The target is a helix-turn-helix protein from Hyphomicrobiales, possibly a single domain of a longer chain, and the binder is a 122-residue nanobody. The site covers the target's first helix, the loop after it and parts of later helices.

Target sequence: MKLTQWRLTQIKTLTECAALFGLASARTYQRYETGETRADADLVEVIARRTDGQVTATDMHDTRLDWLKVNRPEKFPEAAE

Starting nanobody: EVQLQASGGGLVQAGGSLRLSCAASGSISGEKLWAWYRQSPGKERELVAKSYKEKTEYADSVKGRFTISNDAAKNTVDLQMNSLKPEDTAVYYCNAEILYLVRGVLTVDDVWGQGTQVTVSS

Modelled complex:
Amino acid sequence: MKLTQWRLTQIKTLTECAALFGLASARTYQRYETGETRADADLVEVIARRTDGQVTATDMHDTRLDWLKVNRPEKFPEAAE
Amino acid sequence: EVQLQASGGGLVQAGGSLRLSCAASGSISGEKLWAWYRQSPGKERELVAKSYKEKTEYADSVKGRFTISNDAAKNTVDLQMNSLKPEDTAVYYCNAEILYLVRGVLTVDDVWGQGTQVTVSS
Repeated sequence: MKLTQWRLTQIKTLTECAALFGLASARTYQRYETGETRADADLVEVIARRTDGQVTATDMHDTRLDWLKVNRPEKFPEAAE
Repeated sequence: EVQLQASGGGLVQAGGSLRLSCAASGSISGEKLWAWYRQSPGKERELVAKSYKEKTEYADSVKGRFTISNDAAKNTVDLQMNSLKPEDTAVYYCNAEILYLVRGVLTVDDVWGQGTQVTVSS
């Protein structure tokens, strides 16, 4: 499942998740959760372990990809047009 | 922009009660994760209570004494604090995470109120 959904099923605040995943602040955590910042492999592994595999590498990738498609559409030329 | 305004703090004797209230400005229809935090001098800010939908959770130090409640129609969250102790003395902060969809993507606004002082005397 996506990280935001997981966090809400656990009733965790952004601040609590920042601490849980070893991040400096709620704002830093939130940038990863929204996909604004790409989570590198080490953070993806921590997230996967501390969510008991419910938030996967694919979930983190798809979140980042969705953010880019909305906010950086020039990176995705519409080859299907 | 959504702003949170907290009220209800003050001075109370040990064993007394206070009710904190926090109101969100503006009309917001999304689901909200509400939280109350507190910070005592020389200590880190700690989570006191949180509420999402029908579910509530409390710090062990306040469980059974404090009750968080929300009113979706008024966009408010309250913290009823009973059986107050001197160690409950702190600045209390309300927090709301406001959930809404932007083009089908779940988005969260993280909003904080100004602190309100609670002082519990022996």

Numbering runs sequentially along each chain, with no antibody scheme. All the structures and binding verdicts here come from computation, and none from experiment. Each candidate is built on, and compared with, the best design so far, the incumbent. Substitutions are always in the nanobody, and target residues are marked as such.

The first candidate, Tyr52Glu, comes out behind in the prediction. In CDR2, Tyr52 rests against target Leu8, whereas glutamate only grazes target Leu8 and Ile11. A charged group is probably a poor substitute for a ring beside these hydrophobic side chains.

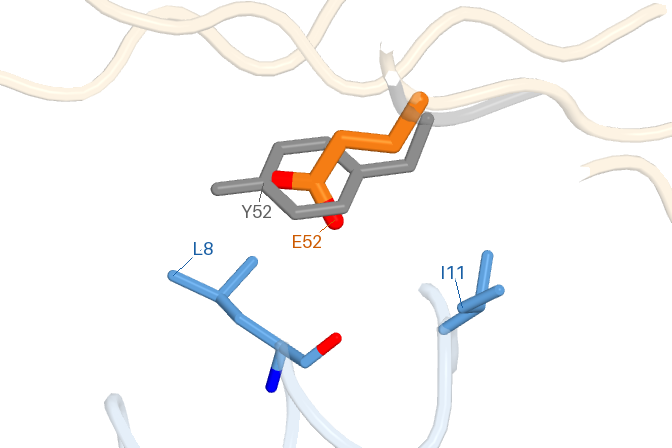
Tyr52Glu beside target Leu8 and Ile11, with the old side chain in gray, the new one in orange and target residues in blue. Each close-up shows one of several predicted models, with close polar atoms joined by dashes; the text counts only contacts that most of the models share.

Glu97Leu, in CDR3, is a large predicted loss. Glu97 forms a salt bridge with target Arg7, hydrogen-bonds to the backbone of target Leu14 and lies against target Thr13 and Leu14. Leucine can make neither polar interaction, which likely explains why no reliable complex emerges.

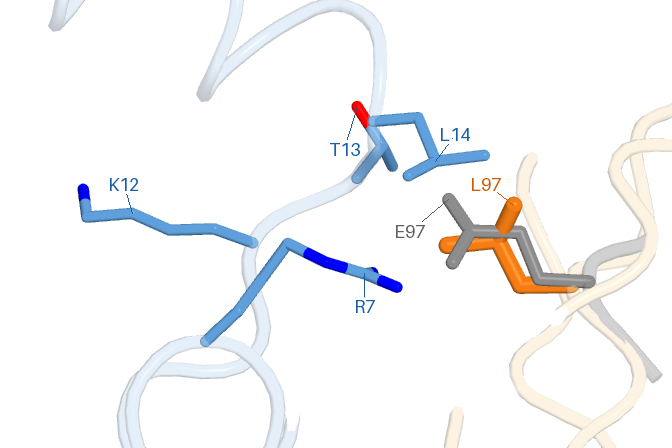
Glu97Leu laid onto the earlier pose, near target Arg7, Thr13 and Leu14.

Tyr52Val + Val108Asn is predicted to bind much more weakly. Position 52 trades target Leu8 for target Ile11, while CDR3 position 108 keeps its backbone hydrogen bond to target Gln30. Glu97 also slips off target Thr13. Either substitution could be responsible.

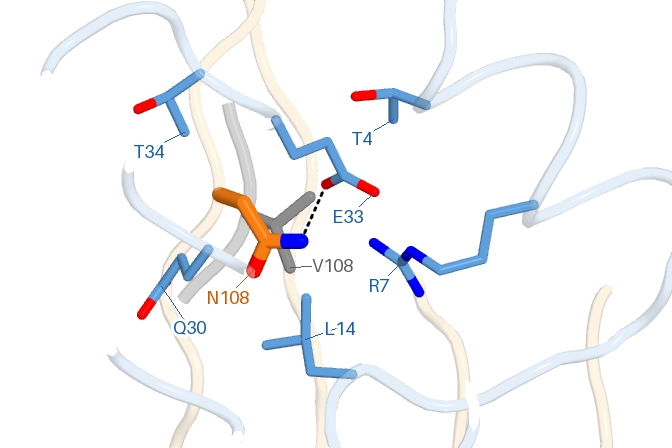
Val108Asn near target Leu14, Gln30 and Glu33.

Ala35Thr + Lys50Asn + Glu97Met falls far behind in the prediction, with no dependable pose. Ala35 in CDR1 only brushes target Thr13, but Lys50 in CDR2 pairs with target Glu16 and hydrogen-bonds to the backbone of target Ile11. Losing the salt bridges of both Lys50 and Glu97 is the likely trouble.

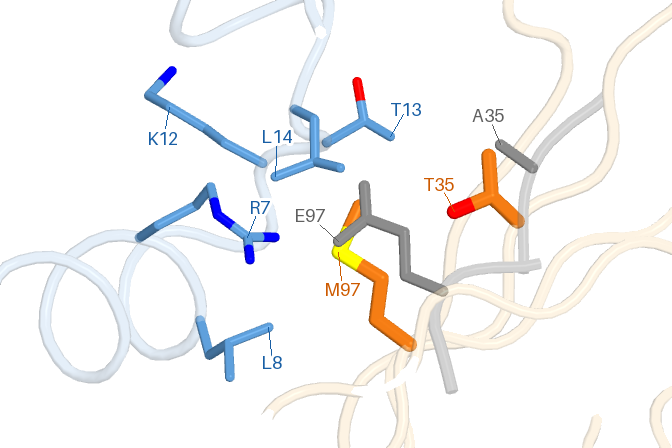
Glu97Met and Ala35Thr near target Arg7, Thr13 and Leu14.

Leu33Pro + Lys55Arg + Val105Ile gives a predicted loss. Arg55 in CDR2 adds a hydrogen bond to the backbone of target Thr9, and Ile105 in CDR3 reaches target Asp66 and Val70. However, Pro33 in CDR1 only skims target Leu8, Tyr52 leaves that residue, and Glu97 loses its contact with target Thr13 and its hydrogen bond to target Leu14. The new contacts apparently cannot make up for the old.

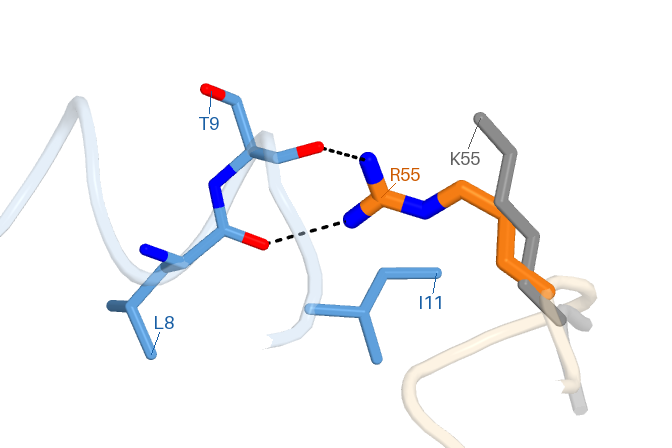
Lys55Arg beside target Leu8, Thr9 and Ile11.

For Lys50Arg + Leu106Pro, predicted binding is far weaker and the placement uncertain. Arginine keeps the charge but may not fit where lysine meets target Ile11 and Glu16. Proline replaces a leucine lying against target Thr4 and could distort CDR3.

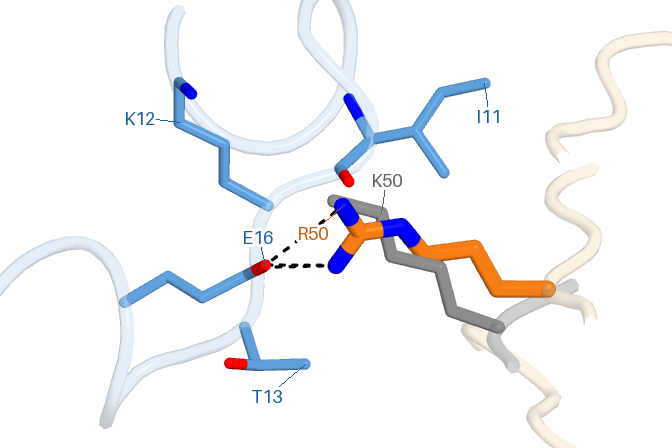
Lys50Arg near target Ile11 and Glu16.

Leu33Ala + Lys55Arg + Arg103Gly is a large predicted loss. Alanine trims a side chain bordering the target's first helix and loop, arginine alters the contact with target Ile11, and glycine removes the CDR3 side chain that meets target Val70. Without a trustworthy pose, the contacts cannot say which matters.

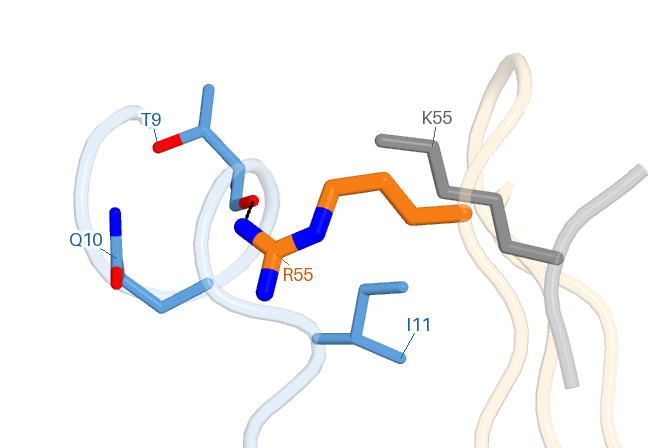
Lys55Arg near target Thr9, Gln10 and Ile11.

Ala35Asn + Tyr52Phe + Val108Asn comes out behind in the prediction. Asn35 still only brushes target Thr13, Phe52 stays on target Leu8, and Asn108 adds hydrogen bonds to target Gln30 and Glu33. Framework Tyr37 loses its bond to target Thr13. The contacts offer no clear explanation, though they show that extra hydrogen bonds do not guarantee a gain.

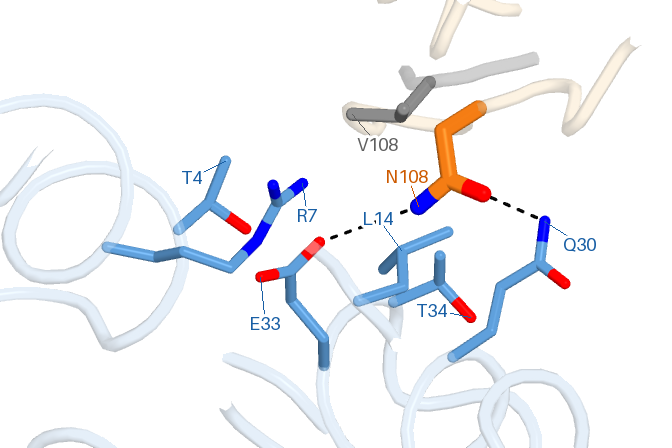
Val108Asn with target Leu14, Gln30, Glu33 and Thr34.

Lys55Phe + Arg103Met leaves predicted binding about level. The new side chains meet target Ile11 and Val70, respectively, just as the old ones do. These contacts seem to depend on hydrocarbon surface more than on positive charge.

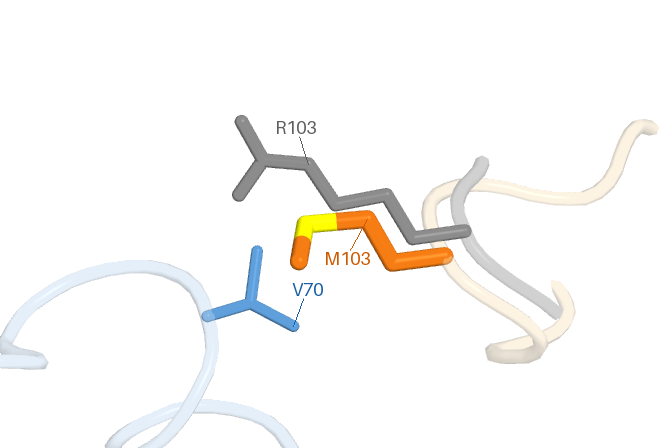
Arg103Met beside target Val70.

Gly30Ala makes little difference to the prediction. Neither residue at this CDR1 position holds a contact with the target, so the added methyl has nothing obvious to engage.

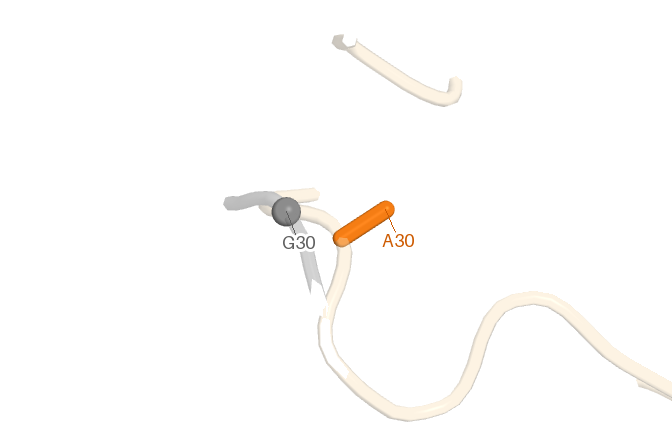
Gly30Ala, with no target residue close enough to draw.

Val105Ala is a predicted gain and becomes the incumbent. Valine has no stable contact, but alanine settles against target Val70. Its neighbour Leu106 picks up target Glu33 and Thr34, and Lys55 hydrogen-bonds to the backbone of target Thr9, although the bond from Tyr37 to target Thr13 goes. The smaller side chain may let CDR3 sit closer.

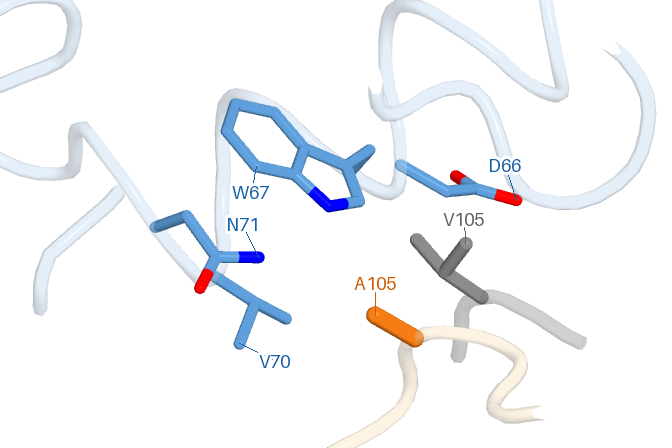
Val105Ala, with the old binder laid onto the new pose, near target Asp66, Trp67, Val70 and Asn71.

With Asp109Asn, the prediction is essentially unchanged. Both side chains at this CDR3 position only graze target Gln30, so the charge appears unimportant. A new contact between Glu57 and target Ile11 brings no evident benefit.

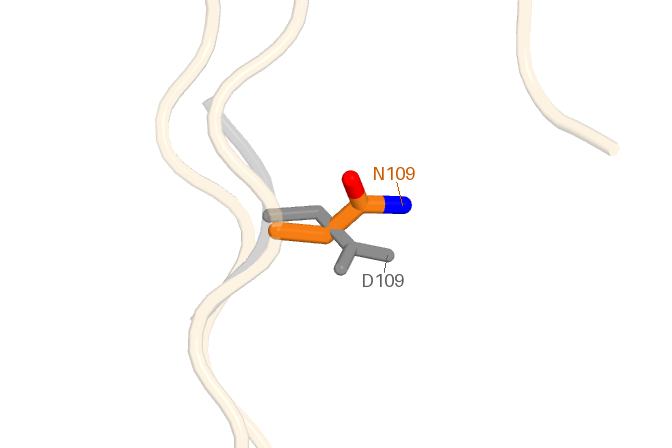
Asp109Asn, with no target residue near enough to show.

Lys55Ser + Leu99Tyr + Val108Gln is predicted to bind more weakly. In CDR3, Tyr99 extends beyond target Leu8 to target Thr4 and Arg7, hydrogen-bonding to the latter. Gln108 gains a hydrogen bond to target Gln30 but gives up target Thr34, and Ser55 loses the bond to target Thr9. Those losses may outweigh the additions.

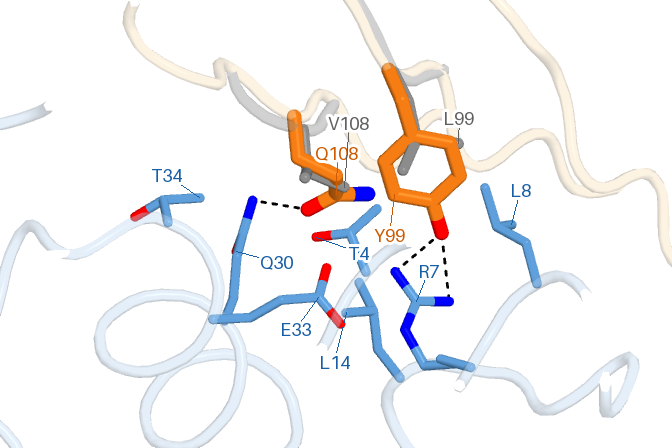
Val108Gln and Leu99Tyr near target Thr4, Arg7, Leu8 and Gln30.

Leu33Trp lands far behind in the prediction. In the incumbent, Leu33 sits against target Thr13, and with tryptophan there is no convincing complex. The indole is probably too bulky for the space beside the target's loop.

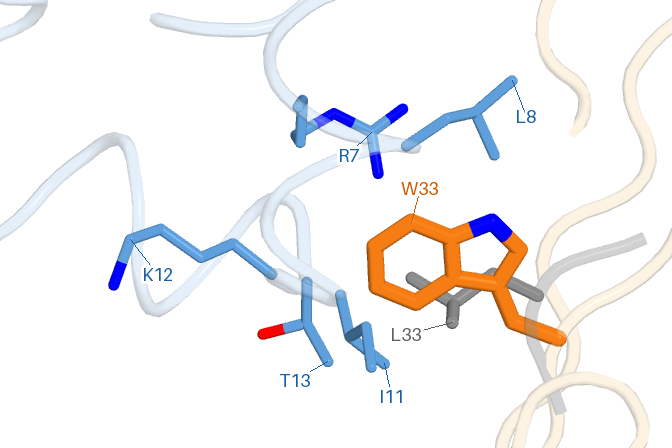
Leu33Trp near target Ile11, Lys12 and Thr13.

Val108Ile + Asp110Arg comes out ahead in the prediction, and both substitutions carry forward. Ile108 retains valine's contacts with target Leu14, Gln30 and Thr34, including the backbone hydrogen bond, and also reaches target Glu33. Arg110, in CDR3, lies on target Leu14 as aspartate does. Fuller packing is a plausible cause, but the charge reversal could contribute too.

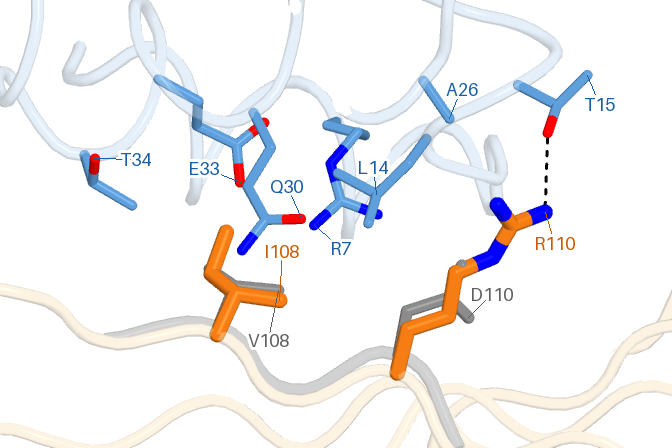
Val108Ile and Asp110Arg near target Leu14, Thr15, Gln30, Glu33 and Thr34.

Tyr100Arg is a draw in the prediction. This CDR3 position makes no lasting contact with either side chain, which fits its tolerance of such different chemistry.

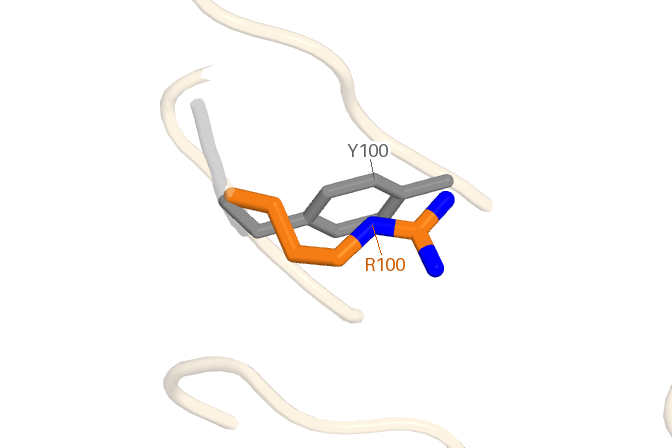
Tyr100Arg, with no target residue within drawing range.

Gly30Ala + Lys32Ile + Leu99Val is predicted to bind more tightly and takes over as the incumbent. Neither CDR1 position contacts the target steadily, before or after, while position 99 shifts from target Leu8 to target Thr4. Gly30Ala alone was neutral earlier, which points tentatively to the other two, but the contacts do not settle it.

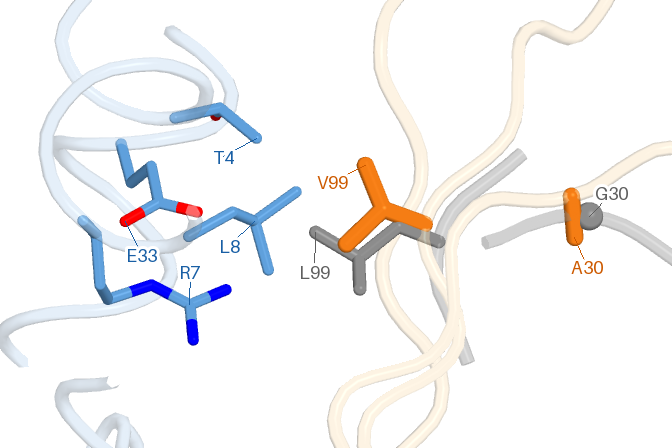
Leu99Val and Gly30Ala, with target Thr4, Arg7 and Leu8.

Val99Ser hardly moves the prediction. Serine only brushes target Thr4 and Arg7, so valine's closer contact with target Thr4 appears dispensable.

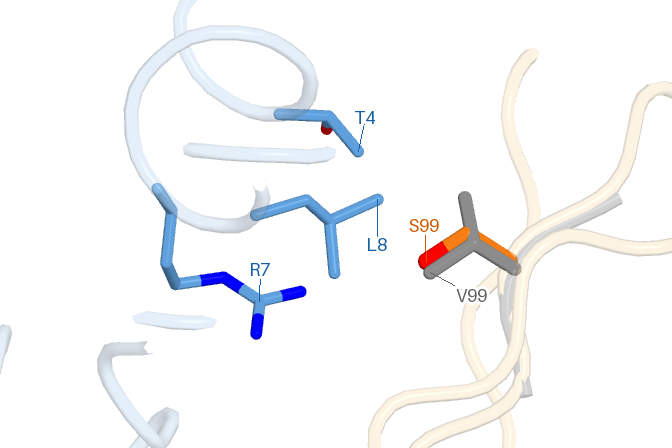
Val99Ser beside target Thr4, Arg7 and Leu8.

Glu31Ser + Glu97Ser + Leu106Met produces a large predicted loss. Ser31 in CDR1 loosens the contact with target Leu8, Ser97 loses the salt bridge to target Arg7 and the hydrogen bond to target Leu14, and Met106 lets go of target Glu33. Elsewhere, Leu33 leaves target Thr13 and Arg110 loses a hydrogen bond to target Thr15. Given the Glu97Leu result, position 97 is the leading suspect.

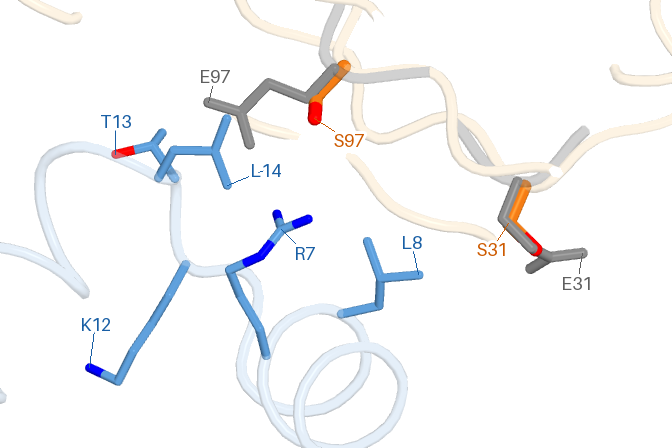
Glu97Ser and Glu31Ser near target Arg7, Leu8 and Leu14.

The best design overall carries Gly30Ala + Lys32Ile + Leu99Val + Val105Ala + Val108Ile + Asp110Arg. It comes out far ahead of the starting nanobody in the prediction, with a confidently modelled interface.

Final sequence: EVQLQASGGGLVQAGGSLRLSCAASGSISAEILWAWYRQSPGKERELVAKSYKEKTEYADSVKGRFTISNDAAKNTVDLQMNSLKPEDTAVYYCNAEIVYLVRGALTIDRVWGQGTQVTVSS

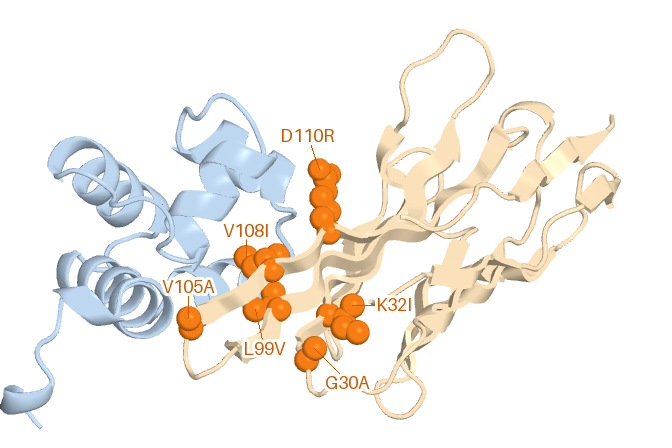
The final complex, with the target in pale blue, the nanobody in pale orange and side chains that differ from the start as orange spheres.

For this target, the predictions favor charged partners on either side of its first loop. Keep Glu97, which pairs with target Arg7 and bonds to the backbone of target Leu14, since every candidate replacing it falls far behind. Lys50, facing target Glu16 and Ile11, also looks worth keeping, though it is only ever changed alongside other residues.

Around those, the predictions favor well-fitted nonpolar surface: an aromatic ring at 52 against target Leu8, leucine at 33 against target Ile11 and Thr13, and a small alanine at 105 against target Val70. Leu106 and Ile108 cover target Glu33 and Thr34, with Ile108 also holding target Leu14 and Gln30, while Arg110 bonds to target Thr15. Positions 30, 55, 99, 100, 103 and 109 each tolerate at least one alternative. Avoid glutamate at 52 and tryptophan at 33, and be wary of polar amides at 108, which appear only in combinations predicted to bind more weakly, even when they add hydrogen bonds.